The target is an enamine/imine deaminase. The site considered here consists mostly of loops, including a stretch near the N-terminus, bordered by one face of a helix and a few strand residues.

Target sequence: MSIYRHKQGARLAEAVVSNGLIFLAGQVPENTDADARGQTENVLAQIDALLAELDSDKTKIVDVTIFLASLADYDAMNAAWDAWVPAGNVPARATVEAKLANPAWKVEIKLVAAR

The binder is an antibody Fv, with its heavy chain (HC) and light chain (LC) each numbered sequentially.

Starting sequences: VH: EVQLVESGGGLVQPGGSLRLSCAASGFTIDTLWDNWVRQAPGKGLEWVGEIISDKIGSTTHYAESVKGRFTISRDDSKNSLYLQMNSLKTEDTAVYYCARIIFPSNYPDDPYSEYDPWGQGTTVTVSS VL: DIVMTQTPLSLSVTPGQPASISCKSSQSLLDDMYHTFLNWVLQKPGQSPQRLIYEGSKRASGVPDRFSGSGSGTDFTLKISRVEAEDVGVYYCMQTFKRLTFGQGTKLEIK

The predicted pose of the binder on its target:
């Protein structure tokens, strides 16, 4: 029925809730000096915190897009992902290469979760 | 550039009422967390109350010193914030500011750096 | 409520000299998405408050680079590298992590 915008800014909200689904803004690393594994671990921890703020968790993630600055980092990203993803509750996932909005970012993750 | 303008201040006797308004000029940003803040002569900033809008409606909270006497409301069609002040006391004498809050993003070129949440202020004097 | 404590409450500074103002919060202002909800605000004589620093360390648009913010968590510092006459006023720290709260203010004067 209504749309809830969590931590709304000028151009985006950190998350939007509509029809029982949570749409996250693209999650990006804070630890920009880290390697791709470390940046991915950081992004996944931010996702955990943001979903918890919205009364959800990673077992309710349904759709994930992973953007890598370079596909050379695919295995490093998956090392972090595989340690984090809940067994039995894996999301639909795509991984692609893209030039990211900050050249220091090696990874960005966008996702949708159920509430 | 967004500018916030408070209005409705003036001189009023104890026990009287005033209604303050806060309106944005220029392009508007839809805010979900709006505040009234006051400053007594020679004193620091004091939070008066807030209105937090969500998908169910809006929730208000007030400082203990004004609870039961002041009411905050919004008119979304006018993008305006209001403070109804009843049973005014001399200690309510202050400049009243609105502060309309948005949040930063992690993305480059976020216009949050250009957004000042403070209005210009309107003076309320409660005196016999 | 988050208590914000500023020190000092008053500064008298010779023009061209540095100034430093401390703000301590009763709980962390850093969220788990690494935003720091600490702002520095200047109120010049006869004017409304205006934002100088956001996210603990980022200058608002139009703020001179002699102003810098530092710190994270609970301990924050505003520095003015070379104080100018136009910098007089009252400086407040303000947090937007939860319900708005403010430091007591620091009055900066030129001696």
């Amino acid at each position: 029925m209504s749309i809830y915008r969590h931590k709304q800014g000028a151009r985006l909200a950190e998350a939007v809730v509509s029809n029982g689904l949570i749409f996250l803004a693209g999650q990006v690393p804070e630890n920009t000096d880290a390697d791709a594994r470390g940046q991915t671990e950081n992004v996944l921890a931010q996702i955990d915190a943001l979903l918890a703020e919205l009364d959800s968790d990673k077992t309710k993630i349904v759709d994930v897009t992973i953007f890598l600055a370079s596909l050379a980092d695919y295995d490093a990203m998956n090392a972090a992902w595989d340690a984090w993803v809940p067994a039995g509750n894996v999301p639909a996932r795509a991984t692609v290469e893209a030039k990211l909005a900050n050249p220091a970012w090696k990874v960005e993750i966008k996702l949708v979760a159920a509430r | 550039e967004v500018q916030l303008v408070e209005s409705g201040g003036g001189l009023v006797q104890p026990g009287g009422s005033l209604r303050l308004s806060c309106a944005a000029s220029g392009f508007t940003i839809d805010t979900l967390w709006d505040n009234w803040v006051r400053q007594a002569p020679g004193k620091g900033l004091e939070w008066v109350g807030e209105i937090i809008s969500d998908k169910i409606g809006s929730t208000t909270h007030y400082a203990e010193s004004v609870k039961g006497r002041f009411t905050i409301s919004r008119d979304d069609s006018k993008n305006s914030l209001y403070l109804q002040m009843n049973s005014l006391k001399t200690e309510d004498t202050a400049v009243y500011y609105c502060a309309r809050i948005i949040f930063p993003s992690n993305y480059p070129d976020d216009p949050y750096s250009e957004y000042d949440p403070w209005g210009q202020g309107t003076t309320v004097t409660v005196s016999s | 409520d988050i208590v914000m404590t500023q020190t000092p409450l008053s500064l008298s500074v010779t023009p061209g000299q540095p100034a430093s103002i401390s703000c301590k919060s009763s709980q962390s202002l850093l969220d788990d998405m690494y935003h720091t909800f600490l702002n520095w605000v200047l109120q010049k004589p006869g004017q409304s408050p205006q934002r100088l620093i956001y996210e603990g360390s980022k200058r608002a648009s139009g703020v001179p680079d002699r102003f810098s913010g530092s710190g994270s968590g609970t301990d924050f510092t505003l520095k003015i590298s070379r104080v100018e006459a136009e910098d007089v006023g009252v400086y407040y720290c303000m947090q937007t992590f939860k319900r708005l709260t403010f430091g007591q203010g620091t009055k900066l004067e030129i001696k």

All structures and outcomes here are computed rather than measured, so real binding may differ.

In the starting model, CDR-H3 lies along target Lys7 to Leu12 and reaches target Ala101, Trp105 and Glu108. CDR-L1 meets the target helix around Gln46 and Ala49, while CDR-H2 sits by target Tyr4. Each candidate is made from, and compared with, the best design so far, called the incumbent.

## HC Ser105Phe and LC Tyr34Trp

What happens when CDR-H3 and CDR-L1 each receive a bulkier, aromatic side chain? With HC Ser105Phe and LC Tyr34Trp, predicted affinity is far lower, and the starting design stays.

HC Ser105 rests against target Leu12. LC Tyr34 lies against target Glu30 and Gln46 and hydrogen-bonds to target Asn42. The candidate cannot be placed reliably, so its contacts are unknown. Tryptophan may be unable to reproduce that hydrogen bond, or phenylalanine may crowd the leucine.

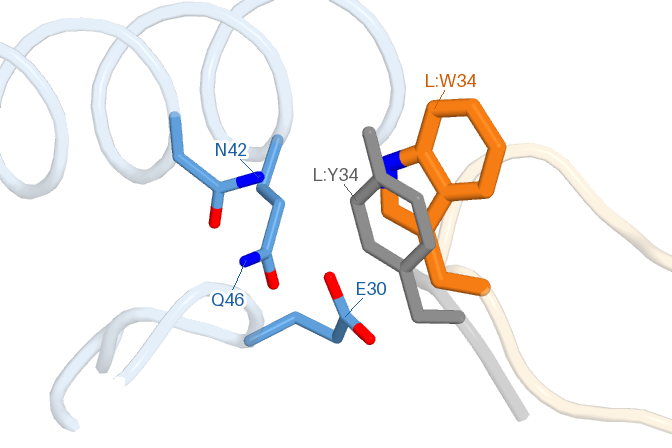
LC Tyr34Trp is laid onto the earlier pose, with the old side chain gray, the new one orange, and target Glu30, Asn42 and Gln46 blue. In every panel, a dashed line is a polar contact in that particular model; the text goes by what most predictions agree on, which may be fewer bonds.

## HC Leu32Pro and LC Phe37Tyr

How does a proline in CDR-H1 fare alongside an added hydroxyl in CDR-L1? The candidate with HC Leu32Pro and LC Phe37Tyr outperforms the start in silico and becomes the incumbent.

LC Phe37 only grazes target Lys7, whereas tyrosine hydrogen-bonds to it, a natural pairing of hydroxyl and amine. HC Leu32 brushes target Arg5 and Gln8, and the proline makes no consistent contact, though it may stiffen its loop. HC Lys55 also gains contact with target Arg115. The new hydrogen bond is a plausible cause, but neither mutation is tested alone.

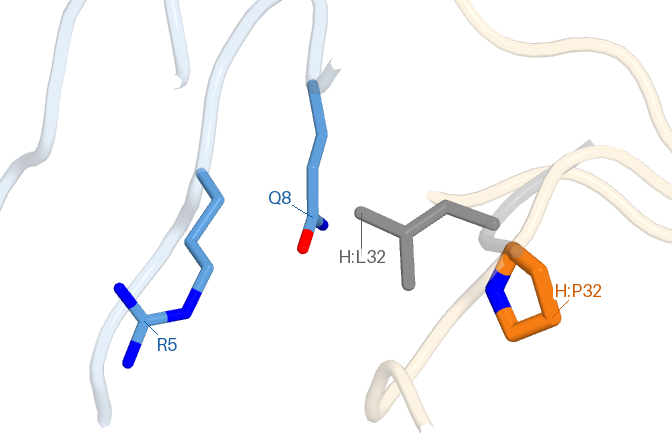
HC Leu32Pro is shown with target Arg5 and Gln8.

## HC Asp54Gly and LC Met33Phe

What if CDR-H2 gives up a side chain while CDR-L1 takes on a ring? HC Asp54Gly with LC Met33Phe makes a much poorer predicted binder, which is set aside.

In the incumbent, HC Asp54 hardly reaches target Tyr4, while LC Met33 nestles against Gln46, Ala49 and Leu50 of the target helix. No dependable binding mode emerges for the candidate. A rigid ring may follow the helix surface less well than flexible methionine, and glycine may loosen CDR-H2.

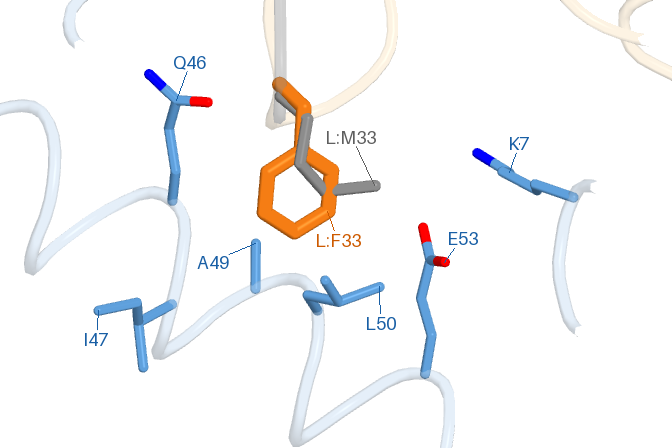
LC Met33Phe is overlaid on the earlier pose near target Gln46, Ala49 and Leu50.

## HC Tyr107Phe and LC Met33Ala

What comes of trimming side chains in both CDR-H3 and CDR-L1? The predicted effect of HC Tyr107Phe with LC Met33Ala is strongly negative, so the incumbent stands.

HC Tyr107 sits against target Ala101 and Trp105 and hydrogen-bonds to target Glu108. Phenylalanine keeps the ring but has no hydroxyl to offer the carboxylate, and alanine probably covers less of the helix than LC Met33 does. The candidate's position is uncertain, and either loss could be responsible.

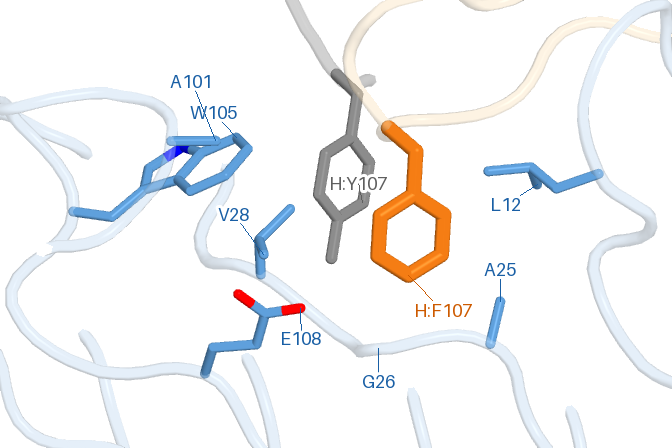
HC Tyr107Phe appears on the earlier pose with target Ala101, Trp105 and Glu108.

## HC Ile102Phe

Does a branched or an aromatic side chain better suit the early part of CDR-H3? HC Ile102Phe underperforms in silico and is not kept.

Isoleucine covers target Gly9 and Ala10, while phenylalanine retains only the glycine contact. These small residues leave the target backbone exposed, and a compact aliphatic group probably fits against it more closely than a flat ring.

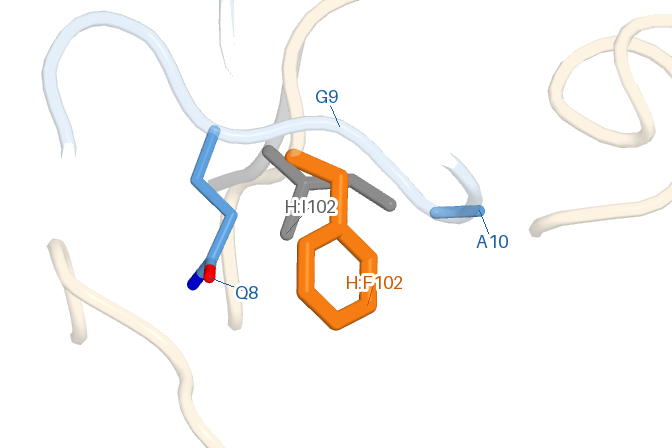
HC Ile102Phe is shown beside target Gln8, Gly9 and Ala10.

## HC Ser105Tyr and LC Met33Glu

How does the interface respond to a tyrosine in CDR-H3 and an acid in CDR-L1? Together, HC Ser105Tyr and LC Met33Glu are expected to reduce affinity sharply, and both are dropped.

With no trustworthy model of the new complex, the old contacts are the only guide. Glutamate would bring a charge to target Ala49 and Leu50, close to the like-charged target Glu53. Tyrosine may also be too large where HC Ser105 meets target Leu12.

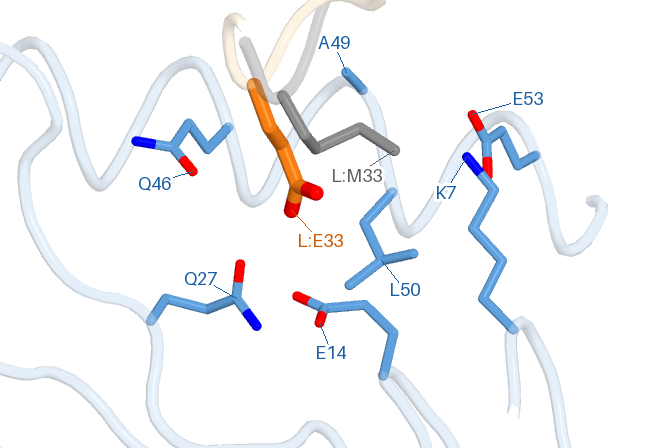
LC Met33Glu is set on the earlier pose among target Ala49, Leu50 and Glu53.

## HC Ser53Leu

What does a larger, hydrophobic residue do in CDR-H2? Predicted affinity is much lower with HC Ser53Leu, so serine stays.

Serine makes only glancing contact with target Tyr4, and the leucine candidate has no well-defined placement. The contacts do not explain so large an effect. Perhaps the loop needs a small residue here to hold its shape.

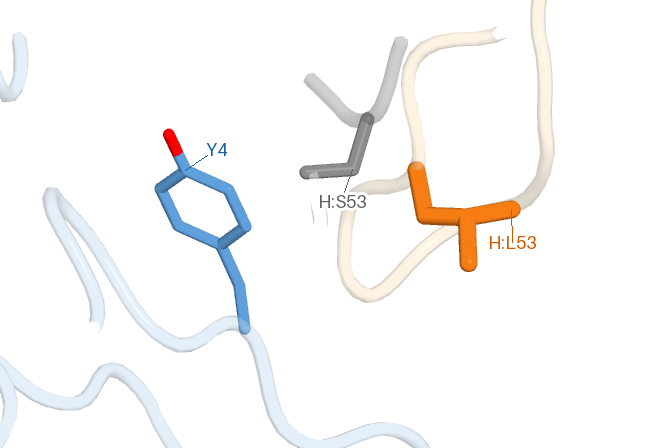
HC Ser53Leu is drawn on the earlier pose beside target Tyr4.

## HC Ile102Tyr and LC Asp32Trp

What follows when aromatics replace an isoleucine in CDR-H3 and an aspartate in CDR-L1? The pairing of HC Ile102Tyr and LC Asp32Trp underperforms badly in silico and is discarded.

HC Ile102 lies over target Gly9 and Ala10, while LC Asp32 just skims target Gln46 and Ala49. New contacts cannot be assigned. The result fits the earlier one for phenylalanine at HC 102, although tryptophan could also crowd the helix.

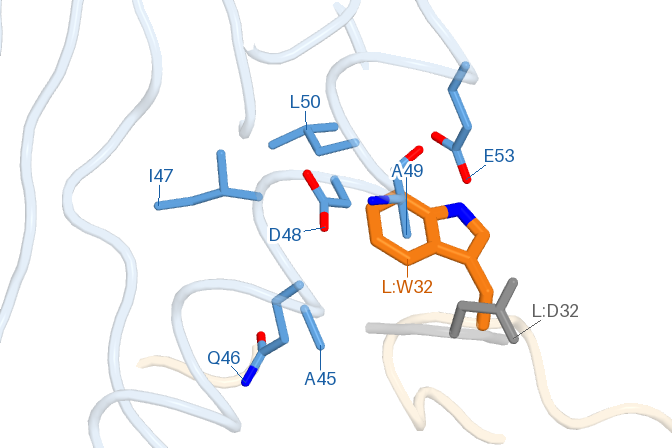
LC Asp32Trp is superimposed on the earlier pose near target Gln46, Ala49 and Glu53.

## HC Tyr107Ser and HC Asp109Tyr

What if CDR-H3 loses a tyrosine at one position and gains one nearby? HC Tyr107Ser with HC Asp109Tyr gives a far poorer predicted binder, leaving the incumbent in place.

The candidate finds no settled orientation. Serine is probably too short to reach target Trp105 and Glu108 as HC Tyr107 does. HC Asp109 has a backbone hydrogen bond with target Arg11, and tyrosine might disturb it while removing a negative charge near the arginine.

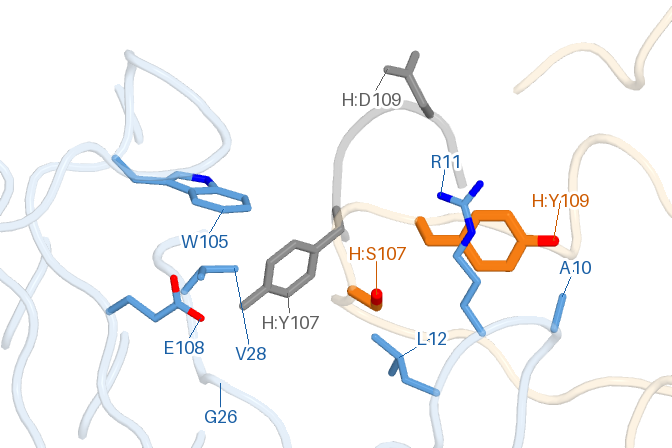
HC Tyr107Ser and HC Asp109Tyr are laid onto the earlier pose with target Arg11, Trp105 and Glu108.

## HC Asp30Ile and HC Phe103Tyr

Where does a hydrophobic residue in CDR-H1, plus a hydroxyl in CDR-H3, leave the design? Predicted affinity is higher with HC Asp30Ile and HC Phe103Tyr, and both are carried forward.

In the outgoing incumbent, HC Asp30 has no stable contact, whereas isoleucine makes the backbone hydrogen bond to target Gln8 also seen at the start. HC Tyr103 keeps the phenylalanine's contacts with target Lys7 and Gln8, including the main-chain pairing with the latter.

Elsewhere, LC Tyr34 regains its hydrogen bond to target Asn42, and LC Asp31 is no longer close to the like-charged target Glu53. However, LC Tyr37 loses its bond to target Lys7, and HC Lys55 its packing against target Arg115. This suggests a small resettling of the interface, which cannot be credited to either mutation alone.

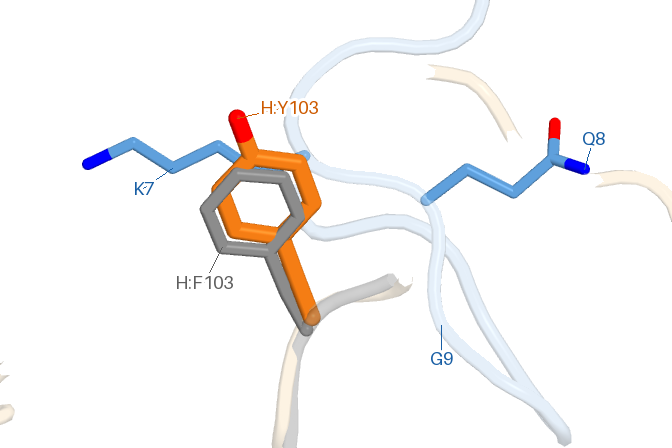
HC Phe103Tyr is shown with target Lys7, Gln8 and Gly9.

## HC Tyr103Met and HC Asp109Glu

How do more flexible side chains behave in CDR-H3? HC Tyr103Met and HC Asp109Glu have a large negative predicted effect and are not retained.

Both incumbent residues make backbone hydrogen bonds, HC Tyr103 with target Gln8 and HC Asp109 with target Arg11. Such bonds could in principle survive mutation, yet no convincing complex is predicted. The ring's packing or the shorter acid may help hold the backbone in register.

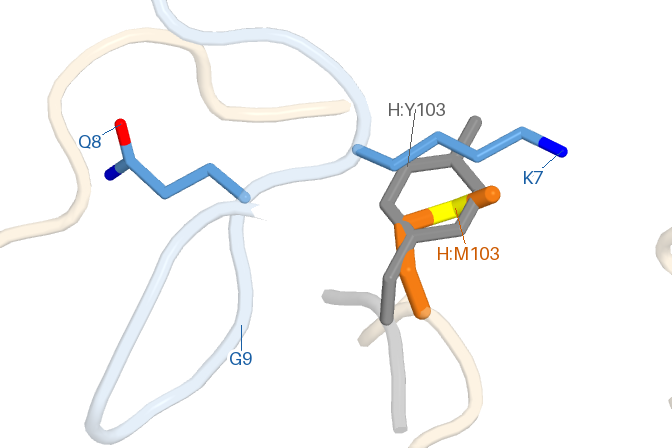
HC Tyr103Met is overlaid on the earlier pose beside target Lys7, Gln8 and Gly9.

## HC Ser105Asn

What difference does an amide make in place of a hydroxyl in CDR-H3? HC Ser105Asn is expected to enhance affinity, and this candidate takes over as incumbent.

Serine and asparagine both rest against target Leu12, so the contacts offer no clear explanation. A modestly larger polar group may fill the space better. Phenylalanine and tyrosine may have overfilled it, though each came with another mutation.

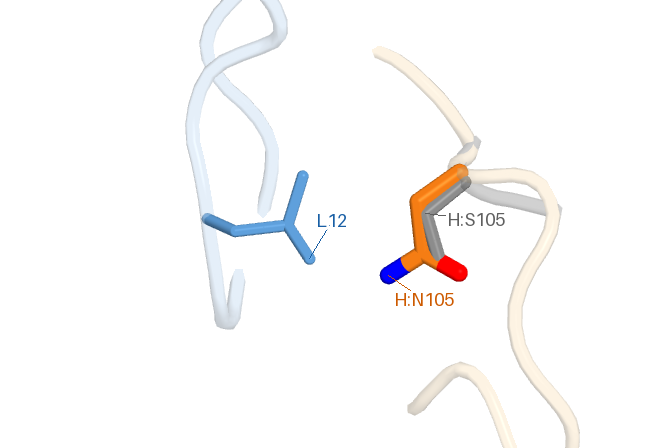
HC Ser105Asn is shown next to target Leu12.

## HC Tyr107Asn

And what does asparagine do in place of a CDR-H3 tyrosine? HC Tyr107Asn underperforms by a wide margin in silico, so tyrosine remains.

HC Tyr107 presses against target Ala101, Trp105 and Glu108 and hydrogen-bonds to the glutamate. With asparagine, the binder cannot be positioned with confidence. This lone mutation shows that the position matters, probably because tyrosine supplies both a broad surface and a donor with sufficient reach.

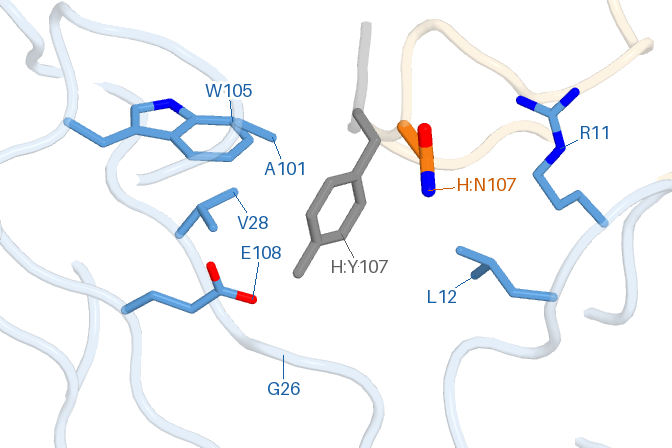
HC Tyr107Asn appears on the earlier pose among target Ala101, Trp105 and Glu108.

## HC Pro108Tyr and HC Pro111Thr

What is the effect of exchanging two prolines in CDR-H3? Predicted affinity falls steeply with HC Pro108Tyr and HC Pro111Thr, and neither is adopted.

HC Pro108 touches target Ala101, and HC Pro111 lies against target Ala10 and Arg11. What their replacements touch is unresolved. Because proline restricts the backbone, these mutations may cost the loop its shape as well as its packing.

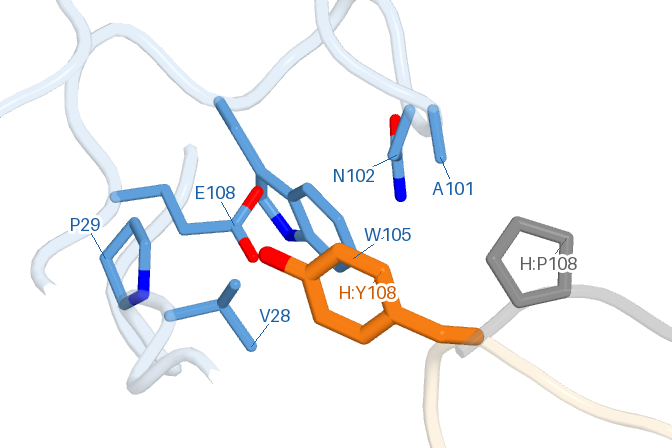
HC Pro108Tyr is set on the earlier pose near target Ala101, Asn102 and Trp105.

## HC Lys55Asn and HC Tyr107Leu

How does a neutral amide in CDR-H2 combine with leucine in CDR-H3? The candidate carrying HC Lys55Asn and HC Tyr107Leu is a much poorer predicted binder, and the incumbent holds.

HC Lys55 leans on target Tyr4 and forms a salt bridge with target Asp55, although it also lies near the positive target Arg115. Asparagine would remove attraction and repulsion alike. At HC 107, a leucine side chain cannot hydrogen-bond to target Glu108. No reliable structure is available, and the two effects cannot be separated.

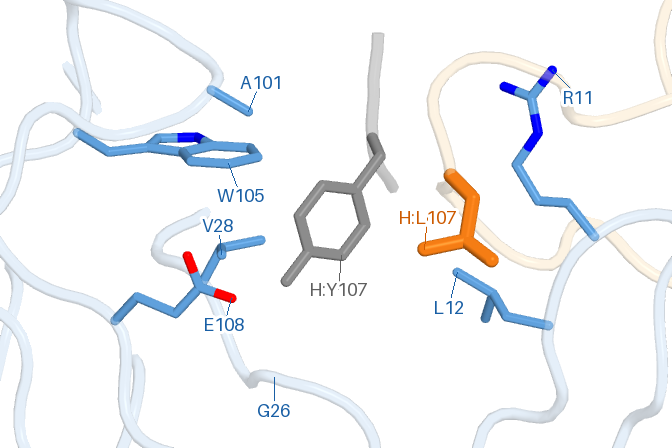
HC Tyr107Leu is drawn on the earlier pose with target Ala101, Trp105 and Glu108.

## HC Asp54Ile and HC Tyr103Asp

What happens if CDR-H2 loses an aspartate and CDR-H3 gains one? HC Asp54Ile with HC Tyr103Asp is expected to reduce affinity greatly, and the pair is rejected.

HC Asp54 has only marginal contact with target Tyr4, whereas HC Tyr103 lies along target Lys7 and Gln8. An acid might seem to suit the lysine, but it lacks the ring's packing surface. The candidate's binding mode is unclear, and isoleucine may also distort CDR-H2.

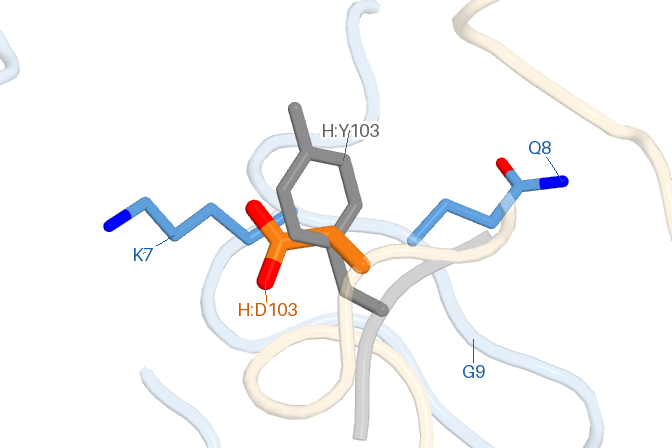
HC Tyr103Asp is laid onto the earlier pose beside target Lys7, Gln8 and Gly9.

## The resulting design and the target's preferences

The best design overall carries HC Asp30Ile, Leu32Pro, Phe103Tyr and Ser105Asn, together with LC Phe37Tyr. It is a far better predicted binder than the start. In its confidently modelled interface, HC Pro32 touches target Gln8, and LC Tyr37 again hydrogen-bonds to target Lys7.

Final sequences: VH: EVQLVESGGGLVQPGGSLRLSCAASGFTIITPWDNWVRQAPGKGLEWVGEIISDKIGSTTHYAESVKGRFTISRDDSKNSLYLQMNSLKTEDTAVYYCARIIYPNNYPDDPYSEYDPWGQGTTVTVSS VL: DIVMTQTPLSLSVTPGQPASISCKSSQSLLDDMYHTYLNWVLQKPGQSPQRLIYEGSKRASGVPDRFSGSGSGTDFTLKISRVEAEDVGVYYCMQTFKRLTFGQGTKLEIK

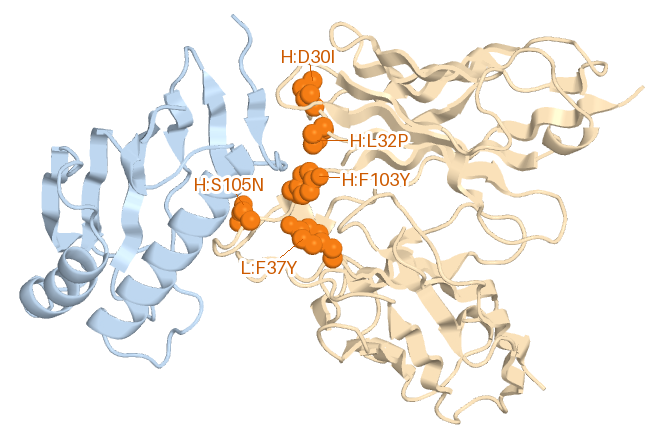
The whole final complex is shown with the target pale blue, the binder pale orange, and side chains that differ from the start as orange spheres.

The predictions favor a CDR-H3 that closely follows the target's N-terminal loop. That means a branched aliphatic residue at HC 102 over target Gly9 and Ala10, an aromatic at HC 103 along target Lys7 and Gln8, and a modest polar residue, preferably asparagine, at HC 105 beside target Leu12. At HC 107 they favor tyrosine, with its ring against target Trp105 and a hydrogen bond to target Glu108. HC Pro108, Asp109 and Pro111 also appear worth keeping, although they are changed only in pairs.

Around this core, the models favor flexible, nonpolar LC Met33 and hydrogen-bonding LC Tyr34 on the target helix, with acidic LC Asp31 and the hydroxyl of LC Tyr37 facing target Lys7. In CDR-H2, they place the long, positive HC Lys55 by target Tyr4 and Asp55.

The clearest things to avoid, each supported by a lone mutation, are a bulky residue such as leucine at HC 53, a ring at HC 102 and a short side chain at HC 107. Paired mutations suggest, less firmly, that aromatics at HC 105 and added bulk or charge where CDR-L1 meets the helix also lower predicted affinity.